# Mutating a nanobody against a bacterial dinitrogenase iron-molybdenum cofactor protein

The starting nanobody sat across a helix and a neighbouring loop and strand of its target, a bacterial dinitrogenase iron-molybdenum cofactor protein.

Target sequence: MKVAFAIEAGDGLNAQVCPNFGRAPRFLIVDSKDNSTEVLENKAAQEAHGAGTGAAAMISKHGVQAIVAGRFGPKAFDALSAAEIAMYEAPADQTVKTVLVQIQAGTLKKL

Starting nanobody: QVQLVESGGGLVQPGRSLRLSCAASGYITSVPLMAWYRQAPGKQRELVASIFGDGETYYADSVKGRFTISRDNGKNTVYLQMNSLKPEDTAVYYCNVGFFDYWGQGTQVTVSS

Predicted starting complex, target first:
């Protein structure tokens, strides 16, 4: 299972979750089978409009089943829903590792 | 495809210890995020402990100080050392990899006086 995280800075599992999905500078894709990670630069973050739908399209290409961010805009929500990608909201000041545990415990808000 | 096999459950008196094992097969690479869950009769399944590839661990409050999760780097095997067992620890214990995708069959732990 691959889970993507909108991240502000850093890399690996200690990176912090970004508050806005579409404007996040980077995404961290975690493969839960082996904890392997891949970092994607979010080229859509610089668009004047359509950042959320552009980010959703980029995430969809990488075989992701779930995405985590502080929040999702309505166009991003629609695009991610259409791609059948699960959405989780997490506090922006938490690390990817902490959020993974919250997903495991079932305490993370799923949209 | 991953297959998980738990072992080590049983019936024990309160205050005693058990060690659970979970062997994962079909994995080729580094140690994944692995976890133990438990489900008591009439309750929802709950996270007990998890261990990351770098060795960092997390524990439910109800088991902190009593349970220790660990793994064997060569065998794709995760362990749960359960000390100072209480009747409230009675449950089926499940090994998990990949969040919700791969589960073992479960091993029964019964703690009774």

Every structure and outcome here came from a computer prediction, and none was measured at the bench. Residues are numbered sequentially along each chain, without an antibody numbering scheme.

The binder's CDR2 met the target helix. Its Phe52 lay against target Leu13, Lys97, Leu100 and Val101, while its Asp54 and Glu56 formed salt bridges with target Lys97. Binder Tyr37 and Ser50 hydrogen-bonded to target Gln104, further along the helix. CDR1 ran beside target Asp34 and Asn35, and Phe99 of CDR3 covered a largely nonpolar patch including target Met1, Val3 and Leu100. Each mutant was compared with its parent, the best design up to that point.

## The CDRs around target Ser32 to Asn35

The first mutant combined p.Gly53Ala and p.Tyr58Asn in CDR2 with p.Gly98Arg and p.Tyr102Phe in CDR3, and was predicted to be very harmful. In the parent, Tyr58 rested on target Val101 and Tyr102 on target Lys33, while the glycines only grazed the surface. The mutant could not be placed reliably, so the loss of aromatic cover over Val101 was only a possible cause.

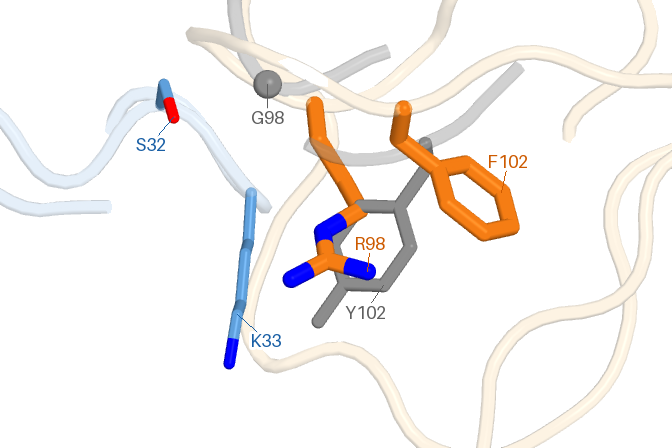
Mutations p.Gly98Arg and p.Tyr102Phe are overlaid on the parent's pose near target Ser32 and Lys33, with old side chains gray, new ones orange and target residues blue. Dashes in these pictures mark polar contacts in a single prediction; the description keeps to bonds found in a majority of the models.

With p.Val31Phe, p.Ala35Ile, p.Ser50Lys and p.Gly98Pro, predicted affinity decreased sharply. No dependable pose emerged. Binder Ser50 had hydrogen-bonded to target Gln104, and a long, charged lysine may not have fitted there, although the other mutations also added bulk close to the target.

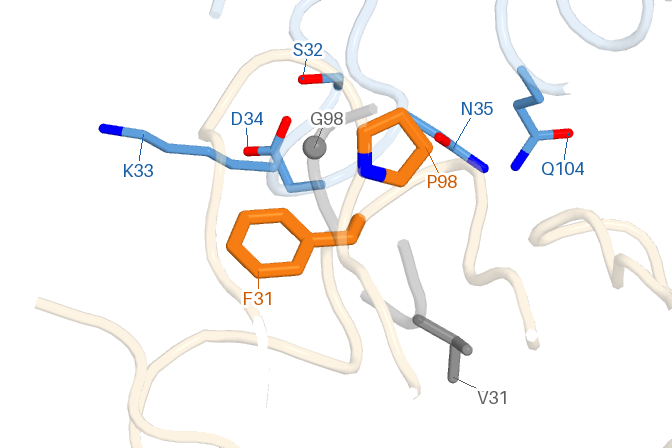
Mutations p.Gly98Pro and p.Val31Phe are laid onto the parent's pose beside target Ser32 to Asn35 and Gln104.

The adjacent CDR1 mutations p.Val31Pro and p.Pro32Ile were predicted to be helpful. Binder Pro32 had only skimmed the target, whereas Ile32 lay against target Asn35 and made a backbone hydrogen bond to it. Proline lacks a backbone NH, so moving it one place earlier may have freed position 32 for bonding while keeping the loop stiff. Binder Ser30 gained a backbone bond to the same asparagine as Leu33 lost its own, and CDR3 added packing against target Val30 and Gln104. This mutant became the parent.

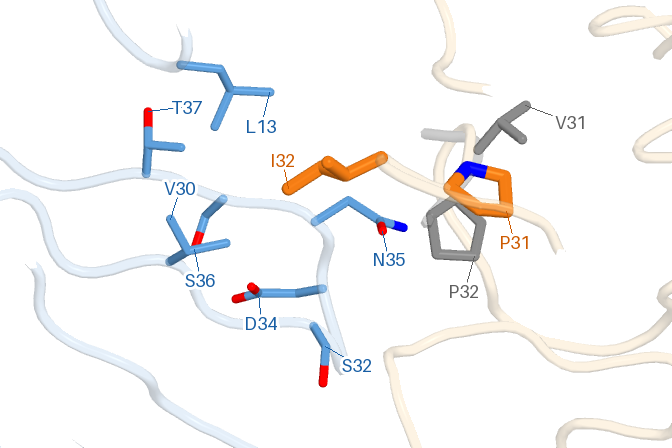
Mutations p.Pro32Ile and p.Val31Pro appear with target Leu13, Asp34, Asn35 and nearby residues.

## CDR3 and the surface around target Leu100

Together, p.Asp54Tyr, p.Gly98Ser, p.Phe100Tyr and p.Tyr102Trp were expected to hurt badly. The parent's Asp54 had paired with target Lys97, its Gly98 had a backbone hydrogen bond to target Ser32, and its Phe100 lay on target Ile103 and Gln104. Tyrosine could not replace the acid's charge, a plausible cost, but the mutant's placement was too uncertain to show what happened.

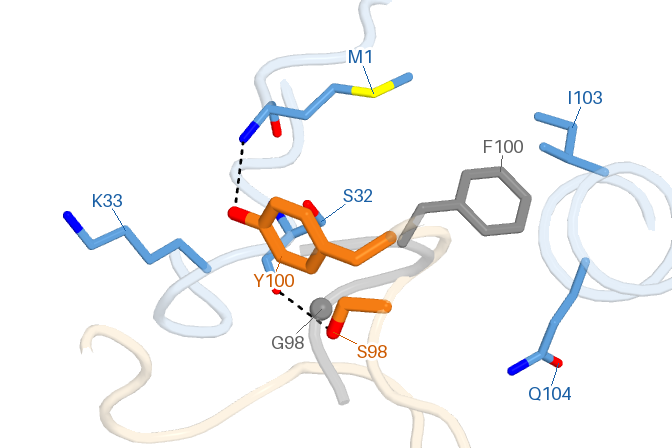
Mutations p.Phe100Tyr and p.Gly98Ser are shown with target Met1, Ser32, Lys33, Ile103 and Gln104.

Predicted affinity decreased with p.Ser30Asn, p.Gly98Tyr, p.Phe99Trp and p.Phe100Tyr. The enlarged CDR3 still made contact: Tyr98 met target Ser32 and Lys33, Trp99 spread to target Ile103 and Gln104, and Tyr100 shifted to target Met1. However, hydrogen bonds from binder positions 30, 98 and 101 disappeared, and the extra aromatic surface apparently did not repay them.

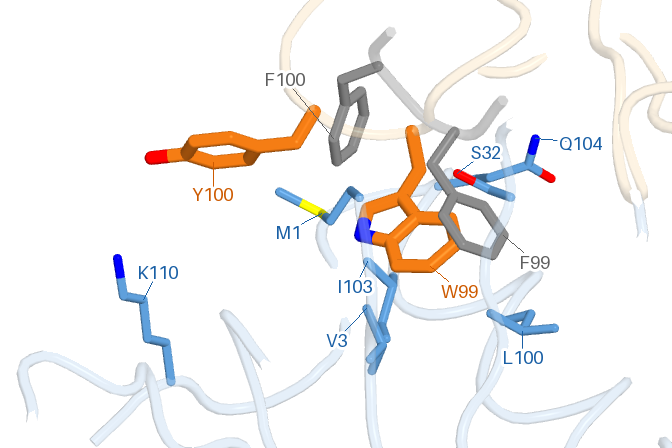
Mutations p.Phe99Trp and p.Phe100Tyr are shown with target residues including Met1, Val3, Leu100 and Ile103.

The set p.Thr29Ile, p.Phe52Gln, p.Tyr58Gly and p.Phe99Ile was predicted to be very harmful. It removed the CDR2 rings covering target Val101, the CDR3 ring over target Val3 and Leu100, and the hydroxyl of binder Thr29, a residue that had bonded to target Asp34 and Asn35. No credible complex remained, perhaps because so much nonpolar packing went at once.

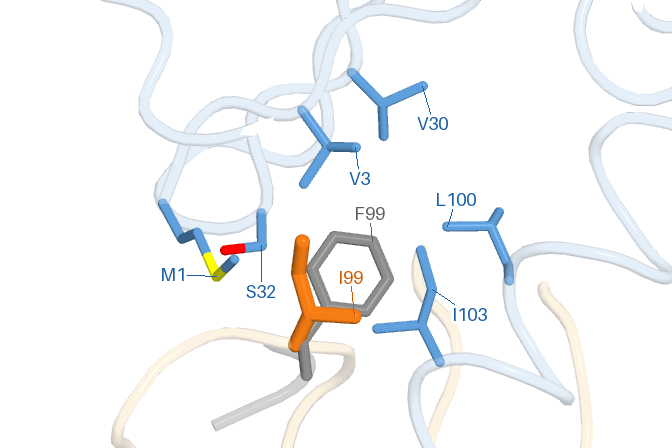
Mutation p.Phe99Ile is overlaid on the parent's pose among target Met1, Val3, Val30 and Leu100.

A mutant carrying p.Pro31Phe, p.Ile32Val, p.Glu56Leu and p.Phe100Ser was expected to hurt. Binder Val32 actually broadened its contacts, reaching target Leu13, Ser36 and Thr37 and pairing backbone to backbone with target Asn35. But binder Leu56 could only lean on target Lys97 where glutamate had formed a salt bridge, and Ser100 left the helix. Those losses may have outweighed the CDR1 gains.

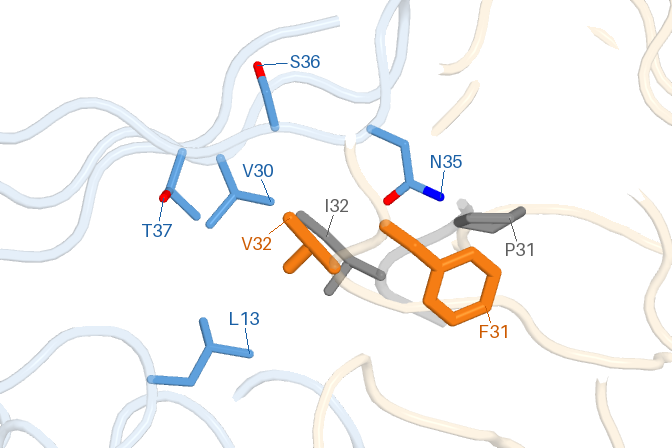
Mutations p.Ile32Val and p.Pro31Phe appear beside target Leu13, Val30 and Asn35 to Thr37.

After p.Thr29Leu, p.Ser50Asn, p.Phe99Gly and p.Phe100Tyr, predicted affinity decreased steeply. The mutations altered the binder's hydrogen-bonding residues at target Asn35 and Gln104 and stripped a ring from CDR3. Without a trustworthy pose, the contacts could not explain the result.

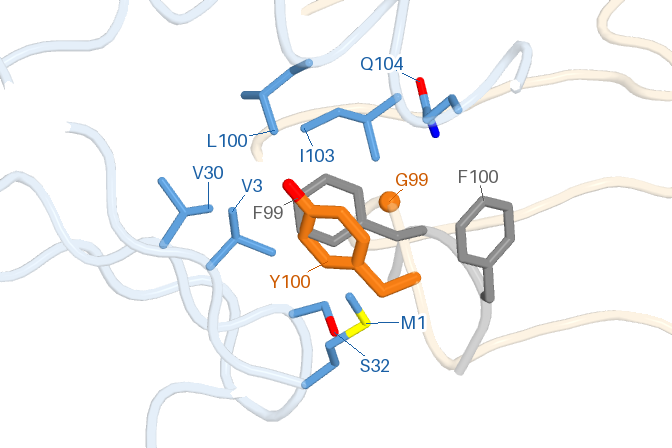
Mutations p.Phe100Tyr and p.Phe99Gly are shown near target Val3, Leu100, Ile103 and Gln104.

The combination p.Ile28Thr, p.Gly53Arg, p.Phe99Gly and p.Phe100Leu was predicted to be harmless, with no clear gain, and was not kept. Binder positions 99 and 100 lost their hold on the target, and position 28 remained out of contact. Meanwhile, the long Arg53 side chain reached from CDR2 to hydrogen-bond with the backbone of target Asn35. Either that bond compensated, or the CDR3 rings mattered less than their contacts suggested.

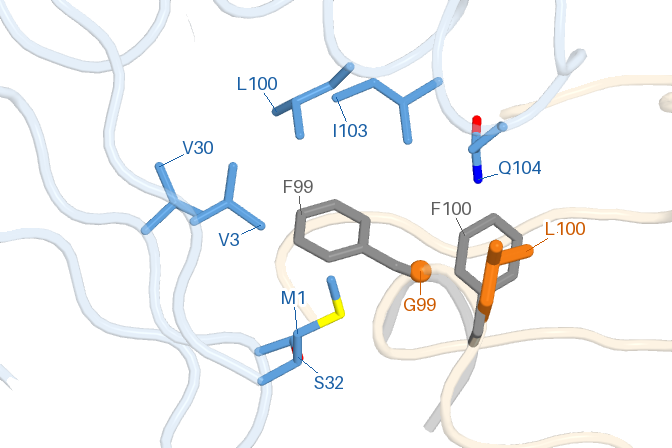
Mutations p.Phe99Gly and p.Phe100Leu are shown near target Val3, Val30, Leu100 and Ile103.

## Around target Gln104

The pair p.Ser50Thr and p.Phe100Asn left predicted affinity about unchanged, and the parent was retained. Binder Thr50 kept a small hydroxyl side chain and the bond to target Gln104. Binder Asn100 came away from the helix and Tyr37 lost its hold on Gln104, while binder Tyr58 gained a hydrogen bond to target Thr98. The ring at position 100 again seemed dispensable.

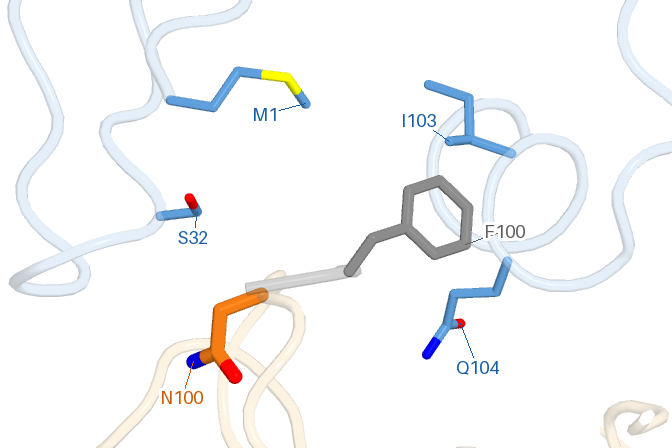
Mutation p.Phe100Asn appears with target Met1, Ser32, Ile103 and Gln104.

Combining p.Ser30Asp, p.Ser50Ala, p.Gly98Ala and p.Phe100Leu was expected to hurt greatly. Binder Ala50 had no hydroxyl for target Gln104, and the backbone bonds from binder positions 30 and 98 vanished, as did the hydrogen bonds of Asp101. Since Leu100 had already appeared in a harmless mutant, these scattered polar losses were the likelier cause.

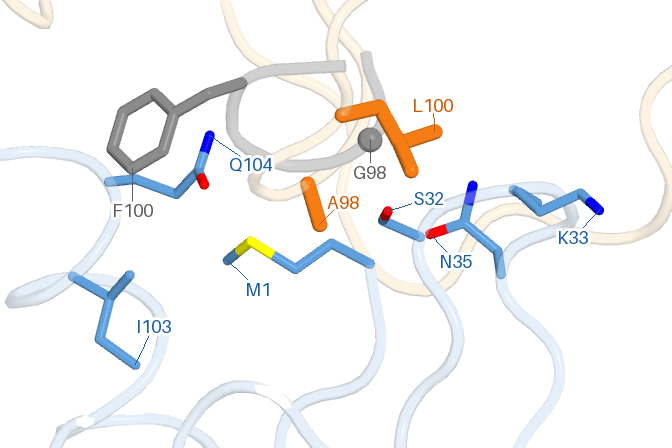
Mutations p.Phe100Leu and p.Gly98Ala are drawn with target Ser32, Asn35, Ile103 and Gln104.

The mutant with p.Pro31Thr, p.Leu33Tyr, p.Ser50Tyr and p.Asp54Tyr was predicted to be severely harmful. Binder Leu33 and Ser50 had both met target Gln104, so tyrosines may have crowded that spot while the Asp54 salt bridge was also removed. No reliable pose was available to check this.

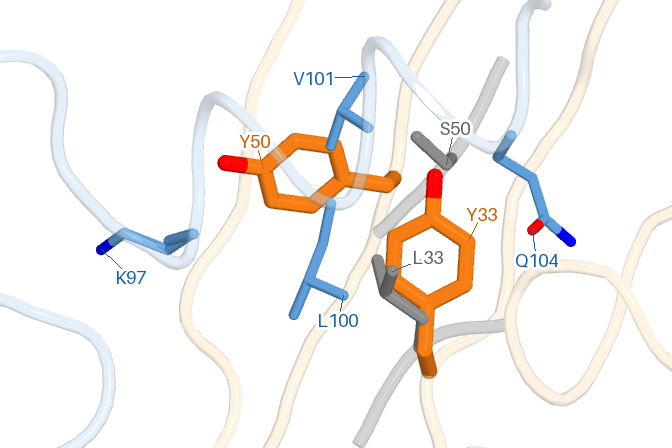
Mutations p.Leu33Tyr and p.Ser50Tyr appear with target Lys97, Leu100, Val101 and Gln104.

## Target Lys97 and Asn35

With p.Thr29Ile, p.Ser30Arg, p.Asp54Tyr and p.Phe100Thr, predicted affinity decreased greatly. Binder positions 29, 30 and 54 all disengaged, giving up hydrogen bonds to target Asp34 and Asn35 and a salt bridge to target Lys97. Even the binder's unchanged Ile32 lost its backbone bond. New packing, such as binder Tyr27 against target Asp34, apparently could not substitute.

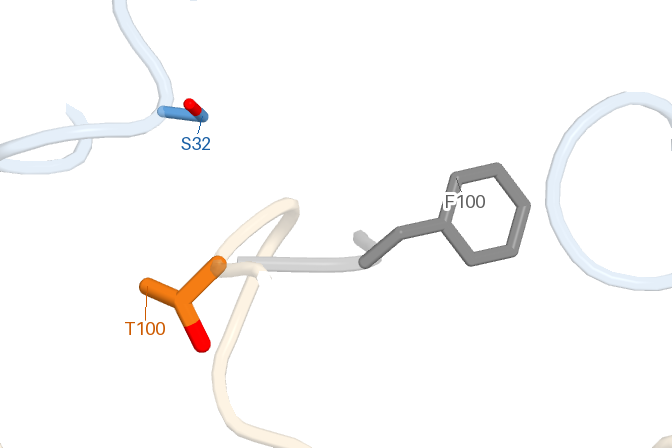
Mutation p.Phe100Thr is shown near target Ser32, with the parent laid onto the mutant's pose.

The double mutant p.Asp54Trp and p.Tyr102Lys was expected to hurt severely. Binder Trp54 gave up the salt bridge with target Lys97 and settled on target Leu13, which binder Phe52 no longer reached. Because binder Tyr102 had only brushed target Lys33, the exchange of an acid for a bulky ring was the more likely cause.

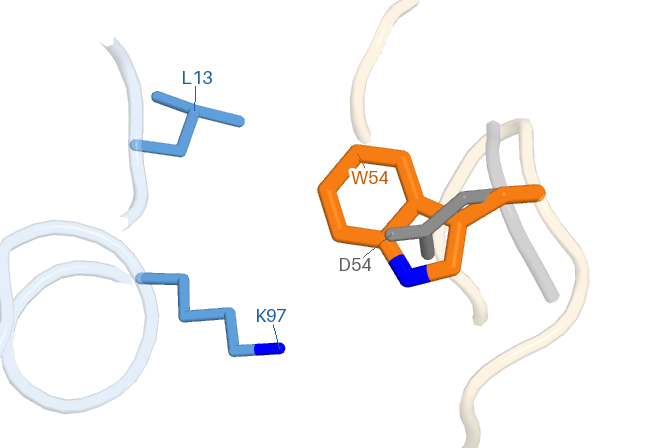
Mutation p.Asp54Trp is drawn with target Leu13 and Lys97.

With p.Thr29Val, p.Gly53Arg, p.Glu56Asp and p.Phe100Leu, predicted affinity increased. Binder Val29 traded threonine's hydrogen bonds for packing and a backbone bond at target Asn35, and Arg53 again reached that residue's backbone. The shorter Asp56 preserved the salt bridge to target Lys97. Binder Leu100 made only light contact and Ser30 lost its backbone bond. The reworked grip on Asn35 may have driven the gain, though no mutation was isolated. All four were carried into the new parent.

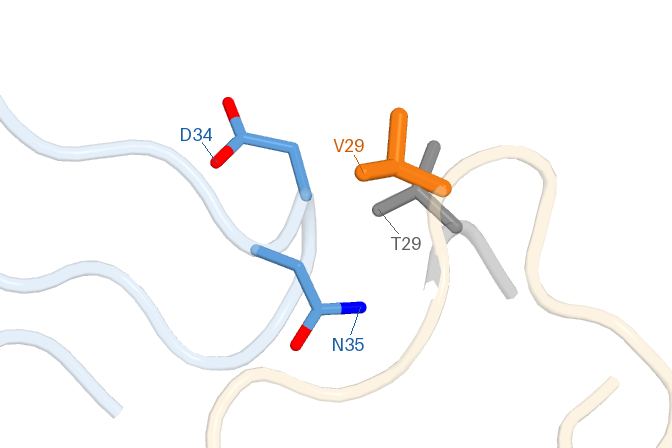
Mutation p.Thr29Val appears beside target Asp34 and Asn35.

## Along the face of the target helix

The polar replacements p.Pro31Thr, p.Ile32Thr, p.Leu33Ser and p.Phe52Asn were predicted to be very harmful. In the parent, Ile32 lay against target Asn35, Leu33 against target Gln104, and Phe52 across target Lys97, Leu100 and Val101. Small polar groups probably covered these surfaces poorly, and the mutant found no convincing position.

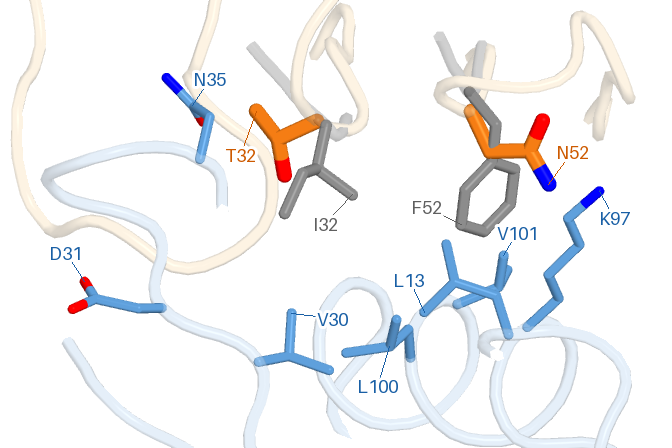
Mutations p.Phe52Asn and p.Ile32Thr are overlaid on the parent's pose near target Asn35, Lys97, Leu100 and Val101.

The set p.Ala35Asn, p.Thr57Ala, p.Gly98Leu and p.Asp101Ser was expected to help. Where binder Gly98 had only grazed target Met1 and Ser32, Leu98 pressed against target Gln104, and neighbouring Phe99 gained a backbone hydrogen bond to that glutamine. Binder Leu33 and Leu47 ceased to pack there, and Ser101 lost aspartate's bond to target Met1. The binder's own Asn35 made scant contact and Ala57 made none that persisted, so leucine was the most plausible contributor, though it was not tested alone. This mutant became the parent.

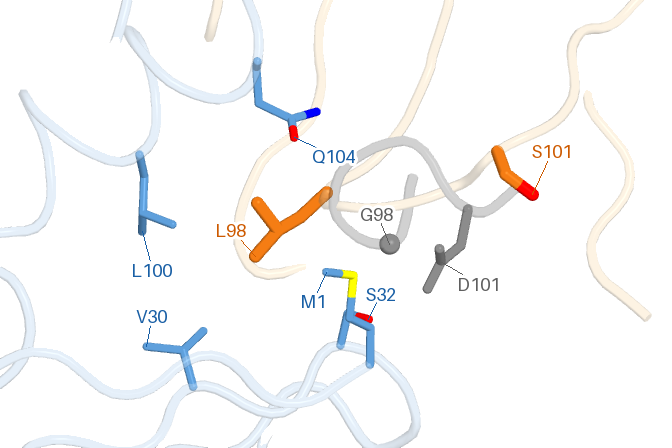
Mutations p.Gly98Leu and p.Asp101Ser appear with target Met1, Val30, Ser32, Leu100 and Gln104.

After p.Tyr27Phe and p.Phe52Leu, predicted affinity decreased sharply. Binder Tyr27 had been marginal to the interface, whereas Phe52 covered target Lys97, Leu100 and Val101. The mutant had no settled pose, but the result suggested that position 52 needed a broad, flat ring as well as hydrophobicity.

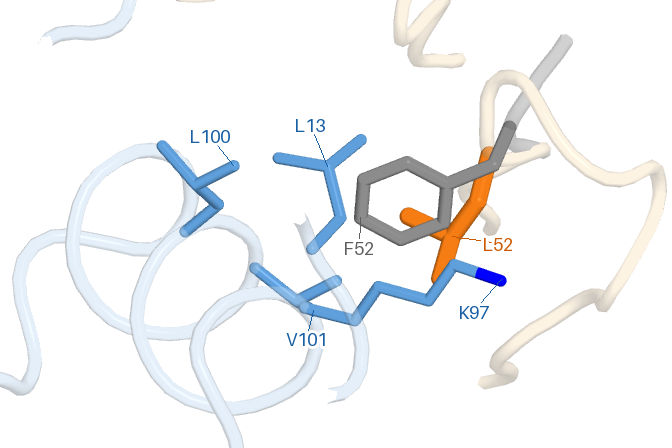
Mutation p.Phe52Leu is laid onto the parent's pose among target Leu13, Lys97, Leu100 and Val101.

A mutant with p.Ser30Leu, p.Pro31Leu, p.Phe52Tyr and p.Leu98Thr was predicted to be strongly harmful. Binder Tyr52 kept the ring but brought a hydroxyl to a largely nonpolar site, and Thr98 shortened the side chain that had met target Gln104. Either change, or the loss of the CDR1 proline, could have mattered, and the uncertain pose did not distinguish them.

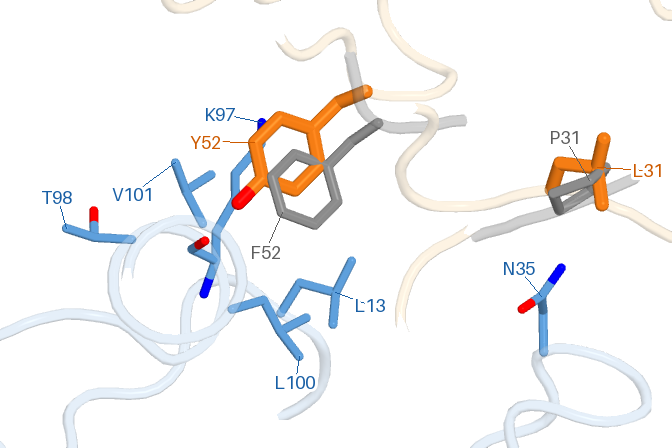
Mutations p.Phe52Tyr and p.Pro31Leu are shown with target residues including Leu13, Asn35, Lys97 and Val101.

## The whole interface

The best design carried p.Thr29Val, p.Val31Pro, p.Pro32Ile, p.Ala35Asn, p.Gly53Arg, p.Glu56Asp, p.Thr57Ala, p.Gly98Leu, p.Phe100Leu and p.Asp101Ser. It was predicted to be far better than the start, and its interface was modelled with confidence.

Final nanobody: QVQLVESGGGLVQPGRSLRLSCAASGYIVSPILMNWYRQAPGKQRELVASIFRDGDAYYADSVKGRFTISRDNGKNTVYLQMNSLKPEDTAVYYCNVLFLSYWGQGTQVTVSS

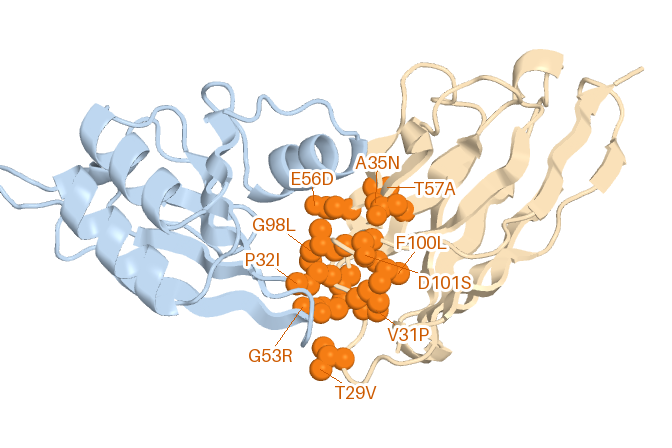
The whole final complex shows the target in pale blue and the binder in pale orange, with side chains that differ from the start as orange spheres.

Against the target helix, the predictions favored phenylalanine at binder position 52, tyrosine at 58 over target Val101, and acids at 54 and 56 for target Lys97. Near target Gln104, they favored a small hydroxyl residue at binder position 50, although its bond was not among the final contacts, and the set of mutations that included leucine at 98. Around target Asn35, they favored backbone hydrogen bonds, with branched nonpolar residues at binder positions 29 and 32, proline at 31 and arginine at 53. Binder Phe99 covered the patch at target Met1, Val3 and Leu100 but was expendable in one combination, and position 100 did not need a ring.

The predictions disfavored every mutant that replaced binder Phe52 or Tyr58, put an aromatic residue in place of Asp54, or changed Ser50 to something other than threonine. They also disfavored added bulk that came at the expense of hydrogen bonds or salt bridges. Because mutations always came in groups, these preferences for single positions remained inferences.